# Designing a minibinder for the DnaA C-terminal domain

The target is a bacterial protein containing the C-terminal domain of the chromosomal replication initiator DnaA.

Target sequence: MQAAGYDIDKVVEKVAAVLNIKPSEVWAPGKQRRRVQARSLLCYWAARELEISMAELSRKLKISPSAVTLSVWRGEKIALDDGHKLI

Starting binder: SELSEEEQAEIADRFADRILRLYAEEGGNPDKLEEILFEEYDEFEDEHGNTPEVFIKALKKVLKRTGKDSKALKKLIKQLEKDFKKVKKEEKKQ

The predicted pose of the binder on its target:
């Protein structure tokens, strides 16, 4: 019923581990490939697994809601192609 | 703020032409099309701001010109239209 203790901080740590980067880089702005991948996985799992709204993600990441929407889609593709699952 | 229908079409054509040019440079490899689209969205937003309806028009033009069997691109367009409408409704309530 309740998610297995997952909150956004745990999602950030999972993203960092999957991409072999520091957790702080998951939050970092910019269009560097690894940062875009990290942000996209974060958006995907936060939106779909934690049900965090696009508006809240937009505020947390300081990107437009449309950019969040595309990041969710991009993150879904990354997760499926590479076989990553949050749990 | 508000773009005329003609301005939207011109922007969508330019963006679609750019994507198709990049796609041709990748040898028309369908696996590269989505990667190109995702990278070019960042350039689109830098140039034109948060105008998701124009981005969707551009994607539809790309789909038409790259072939009818791009199920992944069709699914992406459908999902983006749904999500963009949902976000836009939430913004109006705020």
């Amino acid at each position: 019923m309740q998610a297995a203790g997952y909150d956004i901080d745990k999602v950030v740590e999972k993203v960092a581990a999957v991409l072999n980067i520091k957790p702080s880089e998951v939050w970092a702005p910019g269009k560097q490939r690894r940062r875009v991948q990290a942000r996209s996985l974060l958006c995907y799992w936060a939106a779909r697994e934690l049900e965090i709204s696009m508006a809240e993600l937009s505020r947390k990441l300081k990107i437009s809601p449309s950019a969040v929407t595309l990041s969710v889609w991009r993150g879904e593709k990354i997760a499926l192609d590479d076989g990553h699952k949050l749990i | 703020s508000e773009l005329s229908e003609e301005e939207q079409a011109e922007i969508a054509d330019r963006f679609a032409d750019r994507i198709l040019r990049l796609y041709a440079e990748e040898g028309g490899n369908p696996d590269k099309l989505e990667e190109i689209l995702f990278e070019e969205y960042d350039e689109f937003e830098d140039e034109h701001g948060n105008t998701p309806e124009v981005f969707i028009k551009a994607l539809k033009k790309v789909l038409k010109r790259t072939g009818k069997d791009s199920k992944a691109l069709k699914k992406l367009i459908k999902q983006l239209e749904k999500d963009f409408k949902k976000v836009k409704k939430e913004e109006k309530k705020q």

All structures and binding outcomes here come from computational prediction, and none has been measured.

## The target's W73 and nearby surface

What does A72M, in the binder's fourth helix, do to the starting design?

It is predicted to boost binding greatly, and the variant becomes the reference for further mutations. A72 has no lasting contact with the target, whereas the longer methionine just reaches the target's W73. The binder's E34 also gains a hydrogen bond to W73 and its D83 one to the target's T69, while some fourth-helix packing is rearranged. The benefit may come from this wider settling, since methionine's own contact is so light.

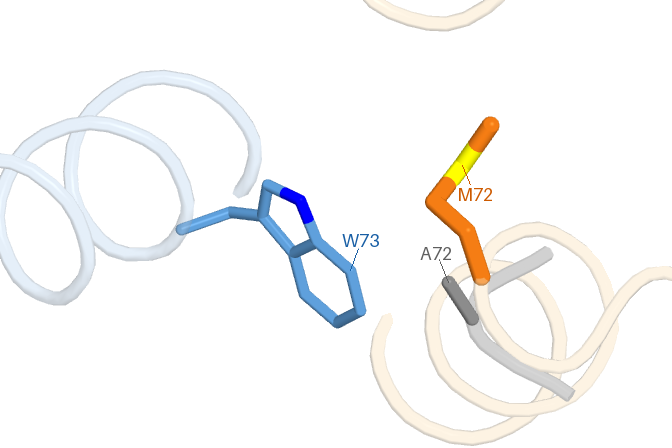
A72M beside the target's W73, with the old binder laid onto the new pose, the old side chain in gray, the new one in orange and target residues in blue. Throughout, dashed lines are the polar contacts of just the one model drawn; the text goes by what most predictions agree on, which may be fewer bonds.

How does E34L, in the binder's second helix, compare?

This variant ranks worse and is set aside. Glutamate hydrogen-bonds to the target's W73 and forms a salt bridge with its K77. Leucine can do neither and finds no stable contact here, so two polar interactions appear to be lost with nothing in return.

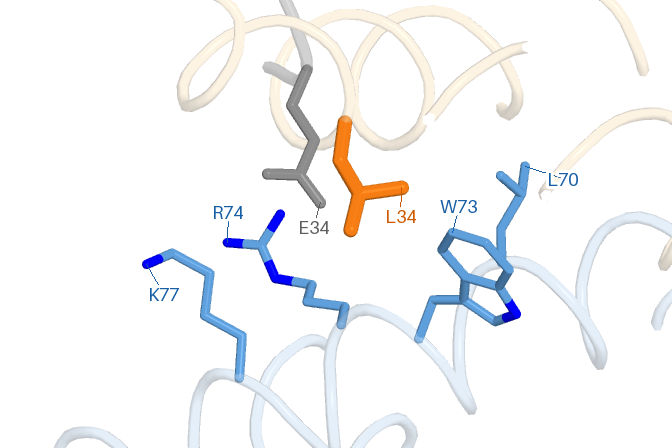
E34L with the target's L70, W73, R74 and K77.

What happens when the binder takes E35D and D83A together?

Predicted affinity decreases sharply, and the reference stays. E35 has no consistent target contact, while D83 lies against the target's M54 and T69 and hydrogen-bonds to the latter. The variant cannot be placed reliably on the target, so there are no new contacts to interpret, and neither mutation can be singled out.

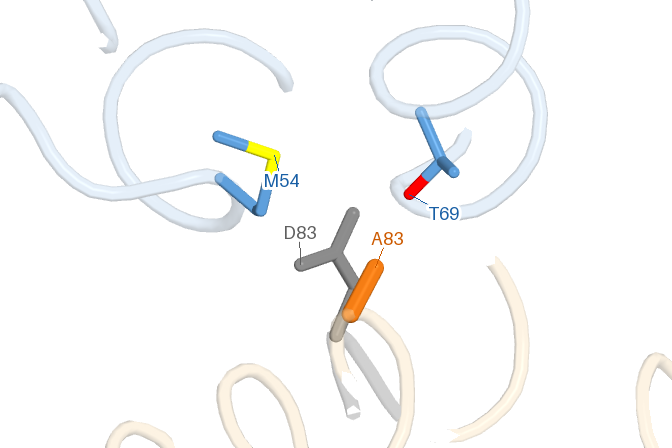
D83A near the target's M54 and T69, with the variant laid onto the earlier design's pose.

What if E34L is paired with Q79D, in the binder's fourth helix?

The pair is predicted to bind better, and both mutations are carried forward. Q79 only grazes the target's T69 and W73, but aspartate rests against W73 and hydrogen-bonds to it, as suits a carboxylate near an indole NH. The binder's L34 and M72 now pack against that tryptophan too. Because E34L alone ranks worse, Q79D makes the difference, perhaps by taking over the hydrogen bond that E34 supplied.

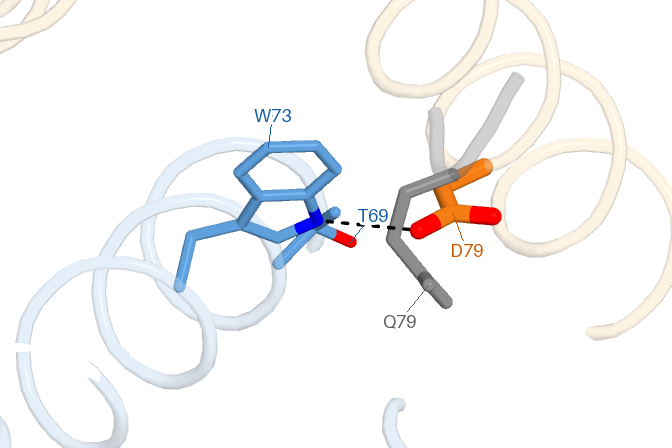
Q79D with the target's T69 and W73.

Does M72L change anything?

The ranking is about the same, so the reference keeps methionine. Both side chains lie against the target's W73, which suggests that this binder position needs a hydrophobic group long enough to reach the ring, with some freedom in shape.

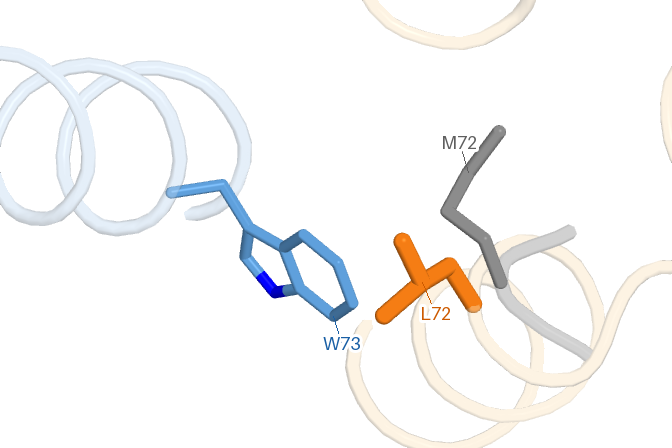
M72L beside the target's W73.

How does the binder respond to L34V with D83Q?

It is expected to be a much weaker binder, and neither mutation is kept. Valine still touches the target's W73, though it is shorter than leucine and less comfortable in a helix. Glutamine retains aspartate's contact with the target's M54 but lacks its hydrogen bond to T69. These modest contact changes do not readily explain so large a drop, and either mutation could contribute.

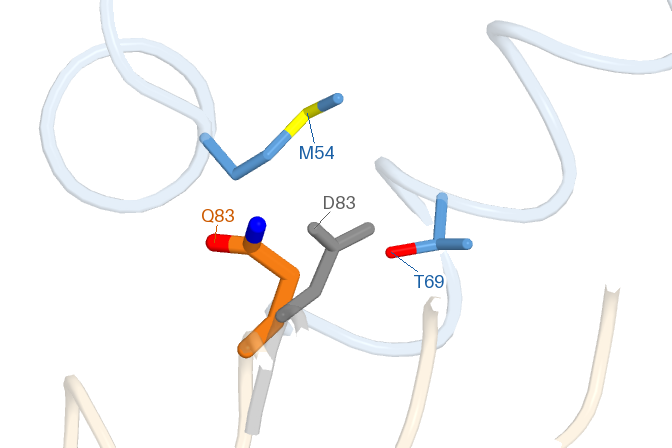
D83Q with the target's M54 and T69.

What about F38Y in the binder's second helix, with L76K in its fourth?

The variant ranks far worse and is dropped. F38 spans the target's L70, W73 and R74, with a backbone hydrogen bond to R74, while tyrosine keeps only the R74 packing. L76 covers the target's L70 and W73, and lysine reaches only W73. The binder shifts, and its M72, K75 and D79 lose interactions with W73. A charge in this hydrophobic patch is a plausible cause, although the two mutations are not tested separately.

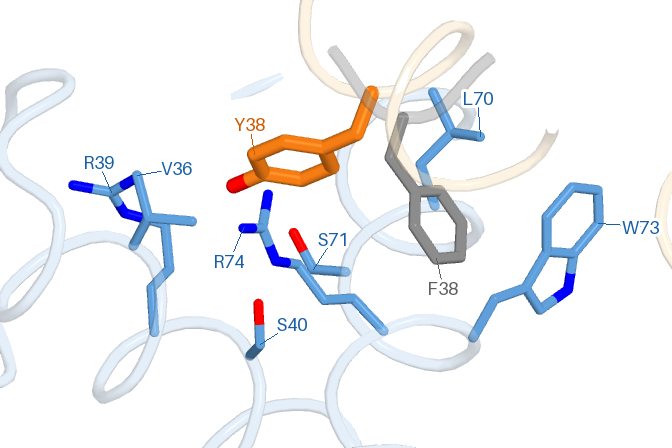
F38Y among the target's V36, R39, S40, L70, S71, W73 and R74.

## The target surface from M54 to W73

What is the effect of D83F by itself?

It is predicted to diminish binding, so aspartate stays. Phenylalanine gives up the hydrogen bond to the target's T69 and spreads across its M54, A55, P65 and V68. Touching more residues does not help here, possibly because the ring is too bulky to sit comfortably.

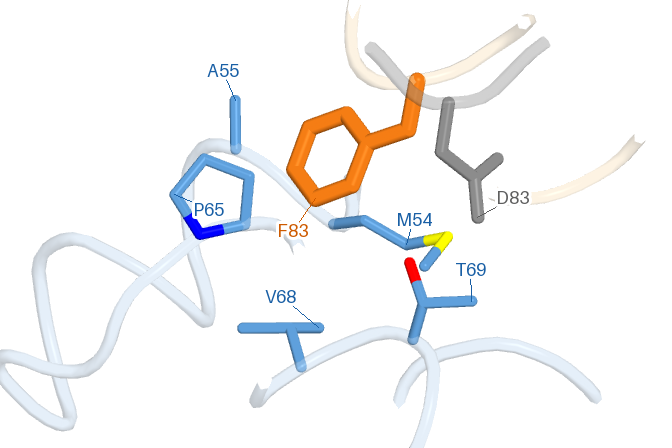
D83F with the target's M54, A55, P65, V68 and T69.

Where do Y41W and D79S leave the binder?

Predicted affinity decreases steeply, leaving the reference unchanged. In the second helix, tryptophan covers the target's S66, A67 and L70 as tyrosine does, but loses the hydrogen bond to S64. In the fourth, the small serine only skims the target's T69 and W73 and makes no hydrogen bond to W73. Each helix thus loses a polar anchor, and either loss might matter.

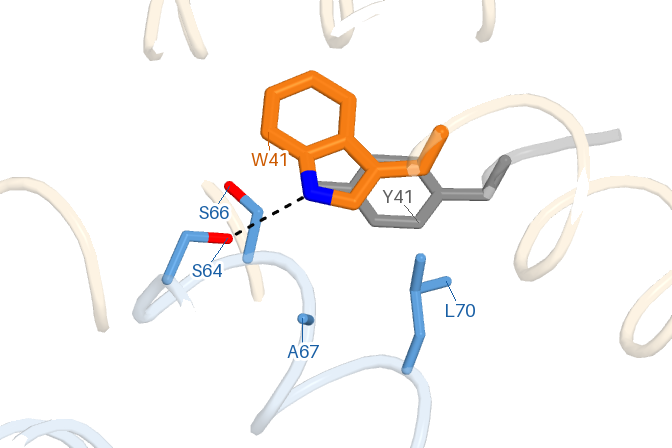
Y41W with the target's S64, S66, A67 and L70.

How does the combination of K75R and D79Q fare?

It is predicted to bind far worse and is not adopted. Arginine at binder position 75 lies against the target's W73, just as lysine does. Glutamine at 79 also touches the ring, but without aspartate's hydrogen bond. That missing bond is the likelier explanation, though both positions change at once.

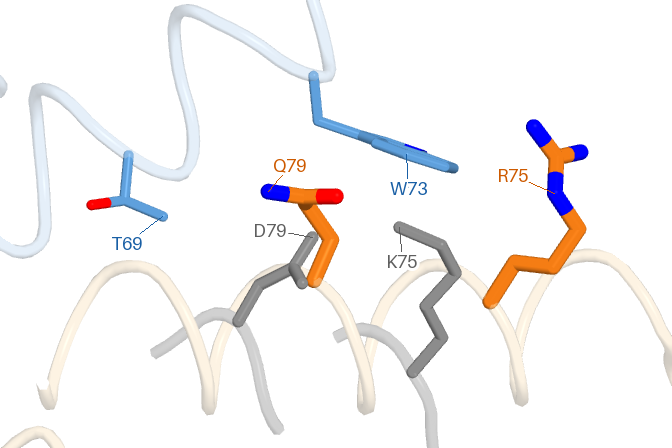
D79Q and K75R near the target's T69 and W73.

What follows from E45T together with L80N?

The variant ranks far worse, and both mutations are discarded. In the reference, the binder's E45 hydrogen-bonds to the target's S64, and its L80 sits against the target's S66 and T69. Threonine may be too short for the first job and asparagine too polar for the second. No dependable bound structure emerges, so these remain guesses.

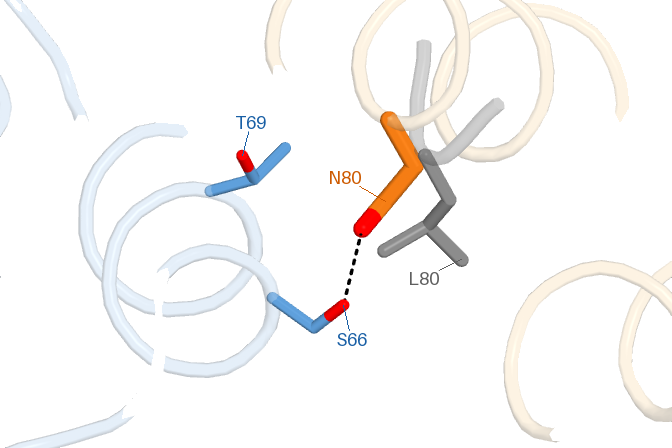
L80N with the target's S66 and T69.

What does D83A do on its own?

Predicted affinity is essentially unchanged, and the reference retains D83. Alanine still touches the target's M54, the hydrogen bond to T69 disappears, and the binder's E90 gains a salt bridge with the target's R59. The T69 bond therefore seems dispensable, or at least replaceable. Its loss alone is unlikely to explain the glutamine and phenylalanine variants, where extra bulk may matter more.

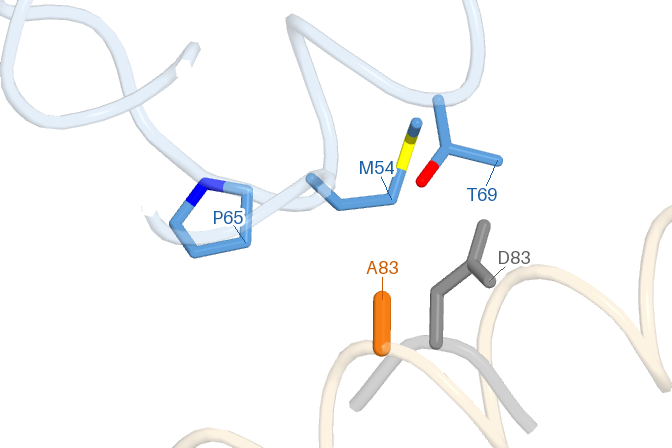
D83A with the target's M54, P65 and T69.

What happens with N50D, in the loop after the binder's second helix?

The variant ranks level with the reference and is not taken up. Asparagine and aspartate are similar in size, and both rest against the target's S64. The added charge finds no partner, which may be why it makes so little difference.

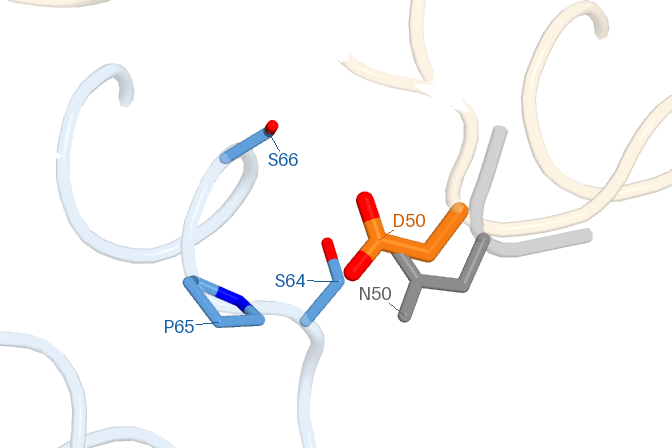
N50D near the target's S64, P65 and S66.

And L80Q, in the binder's fourth helix?

This is expected to be a weaker binder, so leucine remains. Glutamine preserves the packing against the target's S66 and T69 and adds hydrogen bonds to both the side chain and backbone of S66. Elsewhere, the binder's E35 gains a salt bridge to the target's R74, and its N50 leaves S64. The new bonds may not repay the cost of taking a polar amide out of water, a reading that also fits the variant containing L80N.

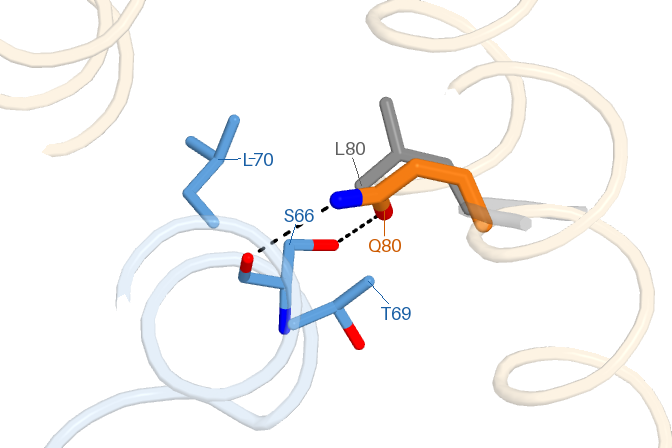
L80Q with the target's S66, T69 and L70.

## The target's R74, K77 and K31

How does the binder take to F38D?

It is predicted to bind about as well as the reference, which keeps phenylalanine. Aspartate trades packing against the target's L70, W73 and R74, plus the backbone hydrogen bond, for a salt bridge with R74. The binder's D46 also loses its salt bridge to the target's K31. Charge pairing can apparently stand in for the ring, which makes lost packing at 38 a less convincing explanation for the F38Y and L76K result.

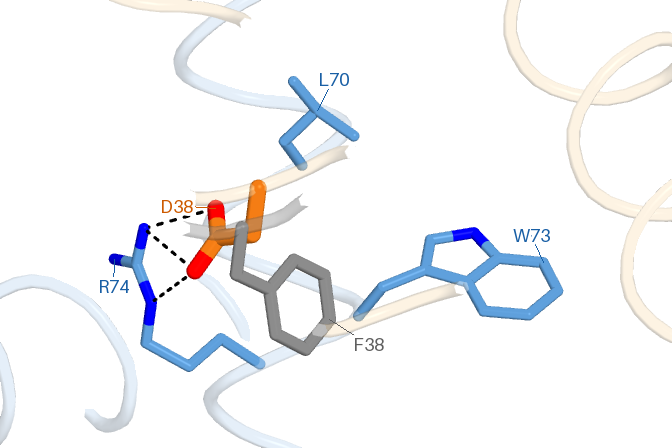
F38D with the target's L70, W73 and R74.

What comes of E35D with Y41H, both in the binder's second helix?

Predicted affinity increases, and this variant becomes the reference. E35 only brushes the target's K77, whereas aspartate forms salt bridges with both R74 and K77. Histidine keeps tyrosine's packing on the target's S66, A67 and L70, and hydrogen-bonds to S66 instead of S64. The binder's D31 and L34 also engage the target's K77, while its F38 moves from W73 to V36, and its N50 and F55 lose contacts.

Better charge pairing may contribute, but neither mutation is isolated. E35D also appears in the far worse pairing with D83A, so its value seems to depend on the surrounding sequence.

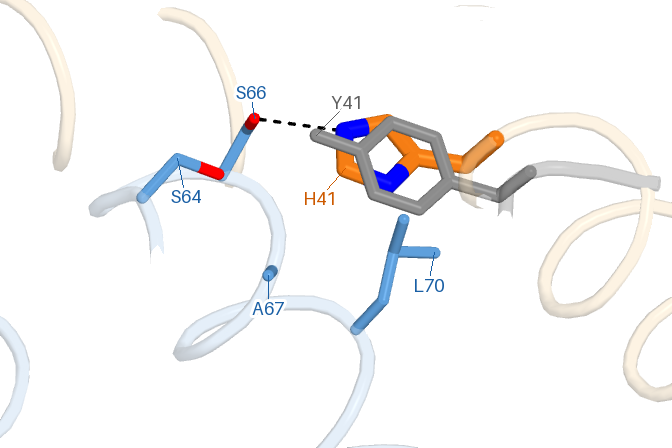
Y41H with the target's S64, S66, A67 and L70.

What if D35Y and D79W are introduced?

Together they are predicted to diminish binding greatly, and both aspartates stay. Tyrosine lies against the target's R74 and K77 but cannot form salt bridges, and the binder's D31 and L34 lose hold of K77. Tryptophan at 79 leaves the target's W73 for T69, giving up the hydrogen bond. Aromatic bulk seems a poor substitute for these polar interactions, though each mutation's share is unknown.

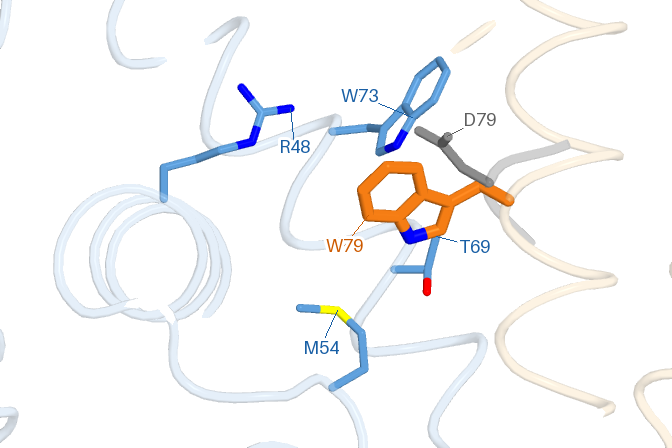
D79W with the target's R48, M54, T69 and W73.

How do D42L and K75R compare with the reference?

The variant ranks about the same, and the reference stands. The binder's D42 packs against the target's K31 and forms a salt bridge with it, while leucine makes only glancing contact. Arginine at 75 preserves the contact with the target's W73. Unless the effects cancel, this salt bridge matters little and K75R is tolerated, which points further to D79Q as the costly half of its earlier pairing.

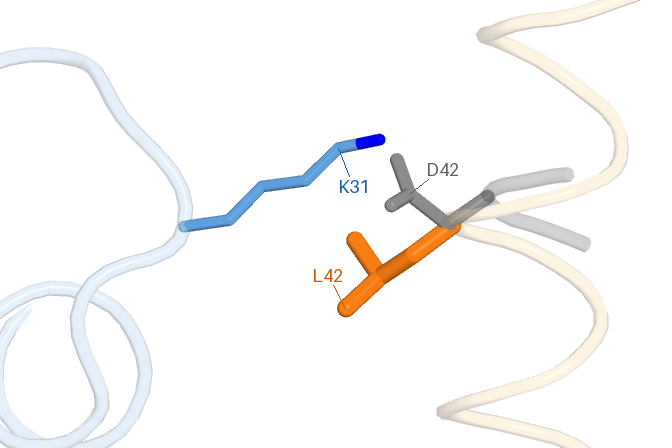
D42L beside the target's K31.

## The resulting interface

The best design carries E34L, E35D, Y41H, A72M and Q79D. It ranks far better than the starting binder, and its interface is predicted with confidence.

Final binder: SELSEEEQAEIADRFADRILRLYAEEGGNPDKLLDILFEEHDEFEDEHGNTPEVFIKALKKVLKRTGKDSKMLKKLIKDLEKDFKKVKKEEKKQ

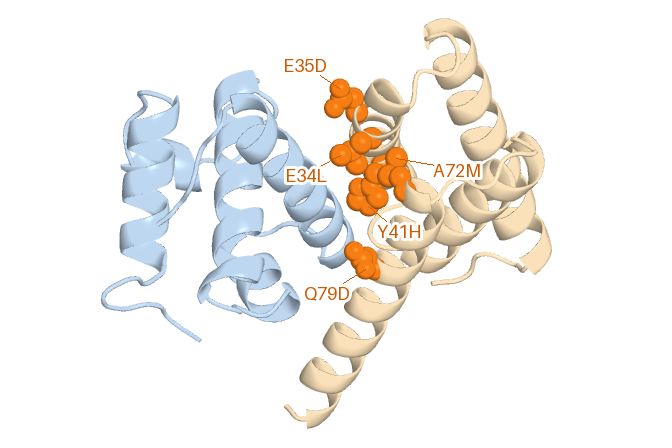
The whole final complex, with the target in pale blue, the binder in pale orange and side chains that differ from the start as orange spheres.

The predictions favor a binder that surrounds the target's W73. That means methionine or leucine at binder position 72, leucine at 76, lysine or arginine at 75, and aspartate at 79 for a hydrogen bond. Leucine at 34 is favored only alongside D79, and every variant that replaces D79 ranks far worse, although each carries a second mutation.

Along the second helix, the favored design pairs D35 with the target's R74 and K77, and places H41 and E45 by the target's S66 and S64. Binder position 38 accepts phenylalanine or aspartate, while the charge at 42 and the choice of asparagine or aspartate at 50 seem less important.

Near the target's M54, S66 and T69, the predictions favor leucine at binder position 80 and a small residue, aspartate or alanine, at 83. They argue against polar replacements at 80 and bulk at 83 and, less directly, against lysine at 76 and large aromatics at 35 and 79.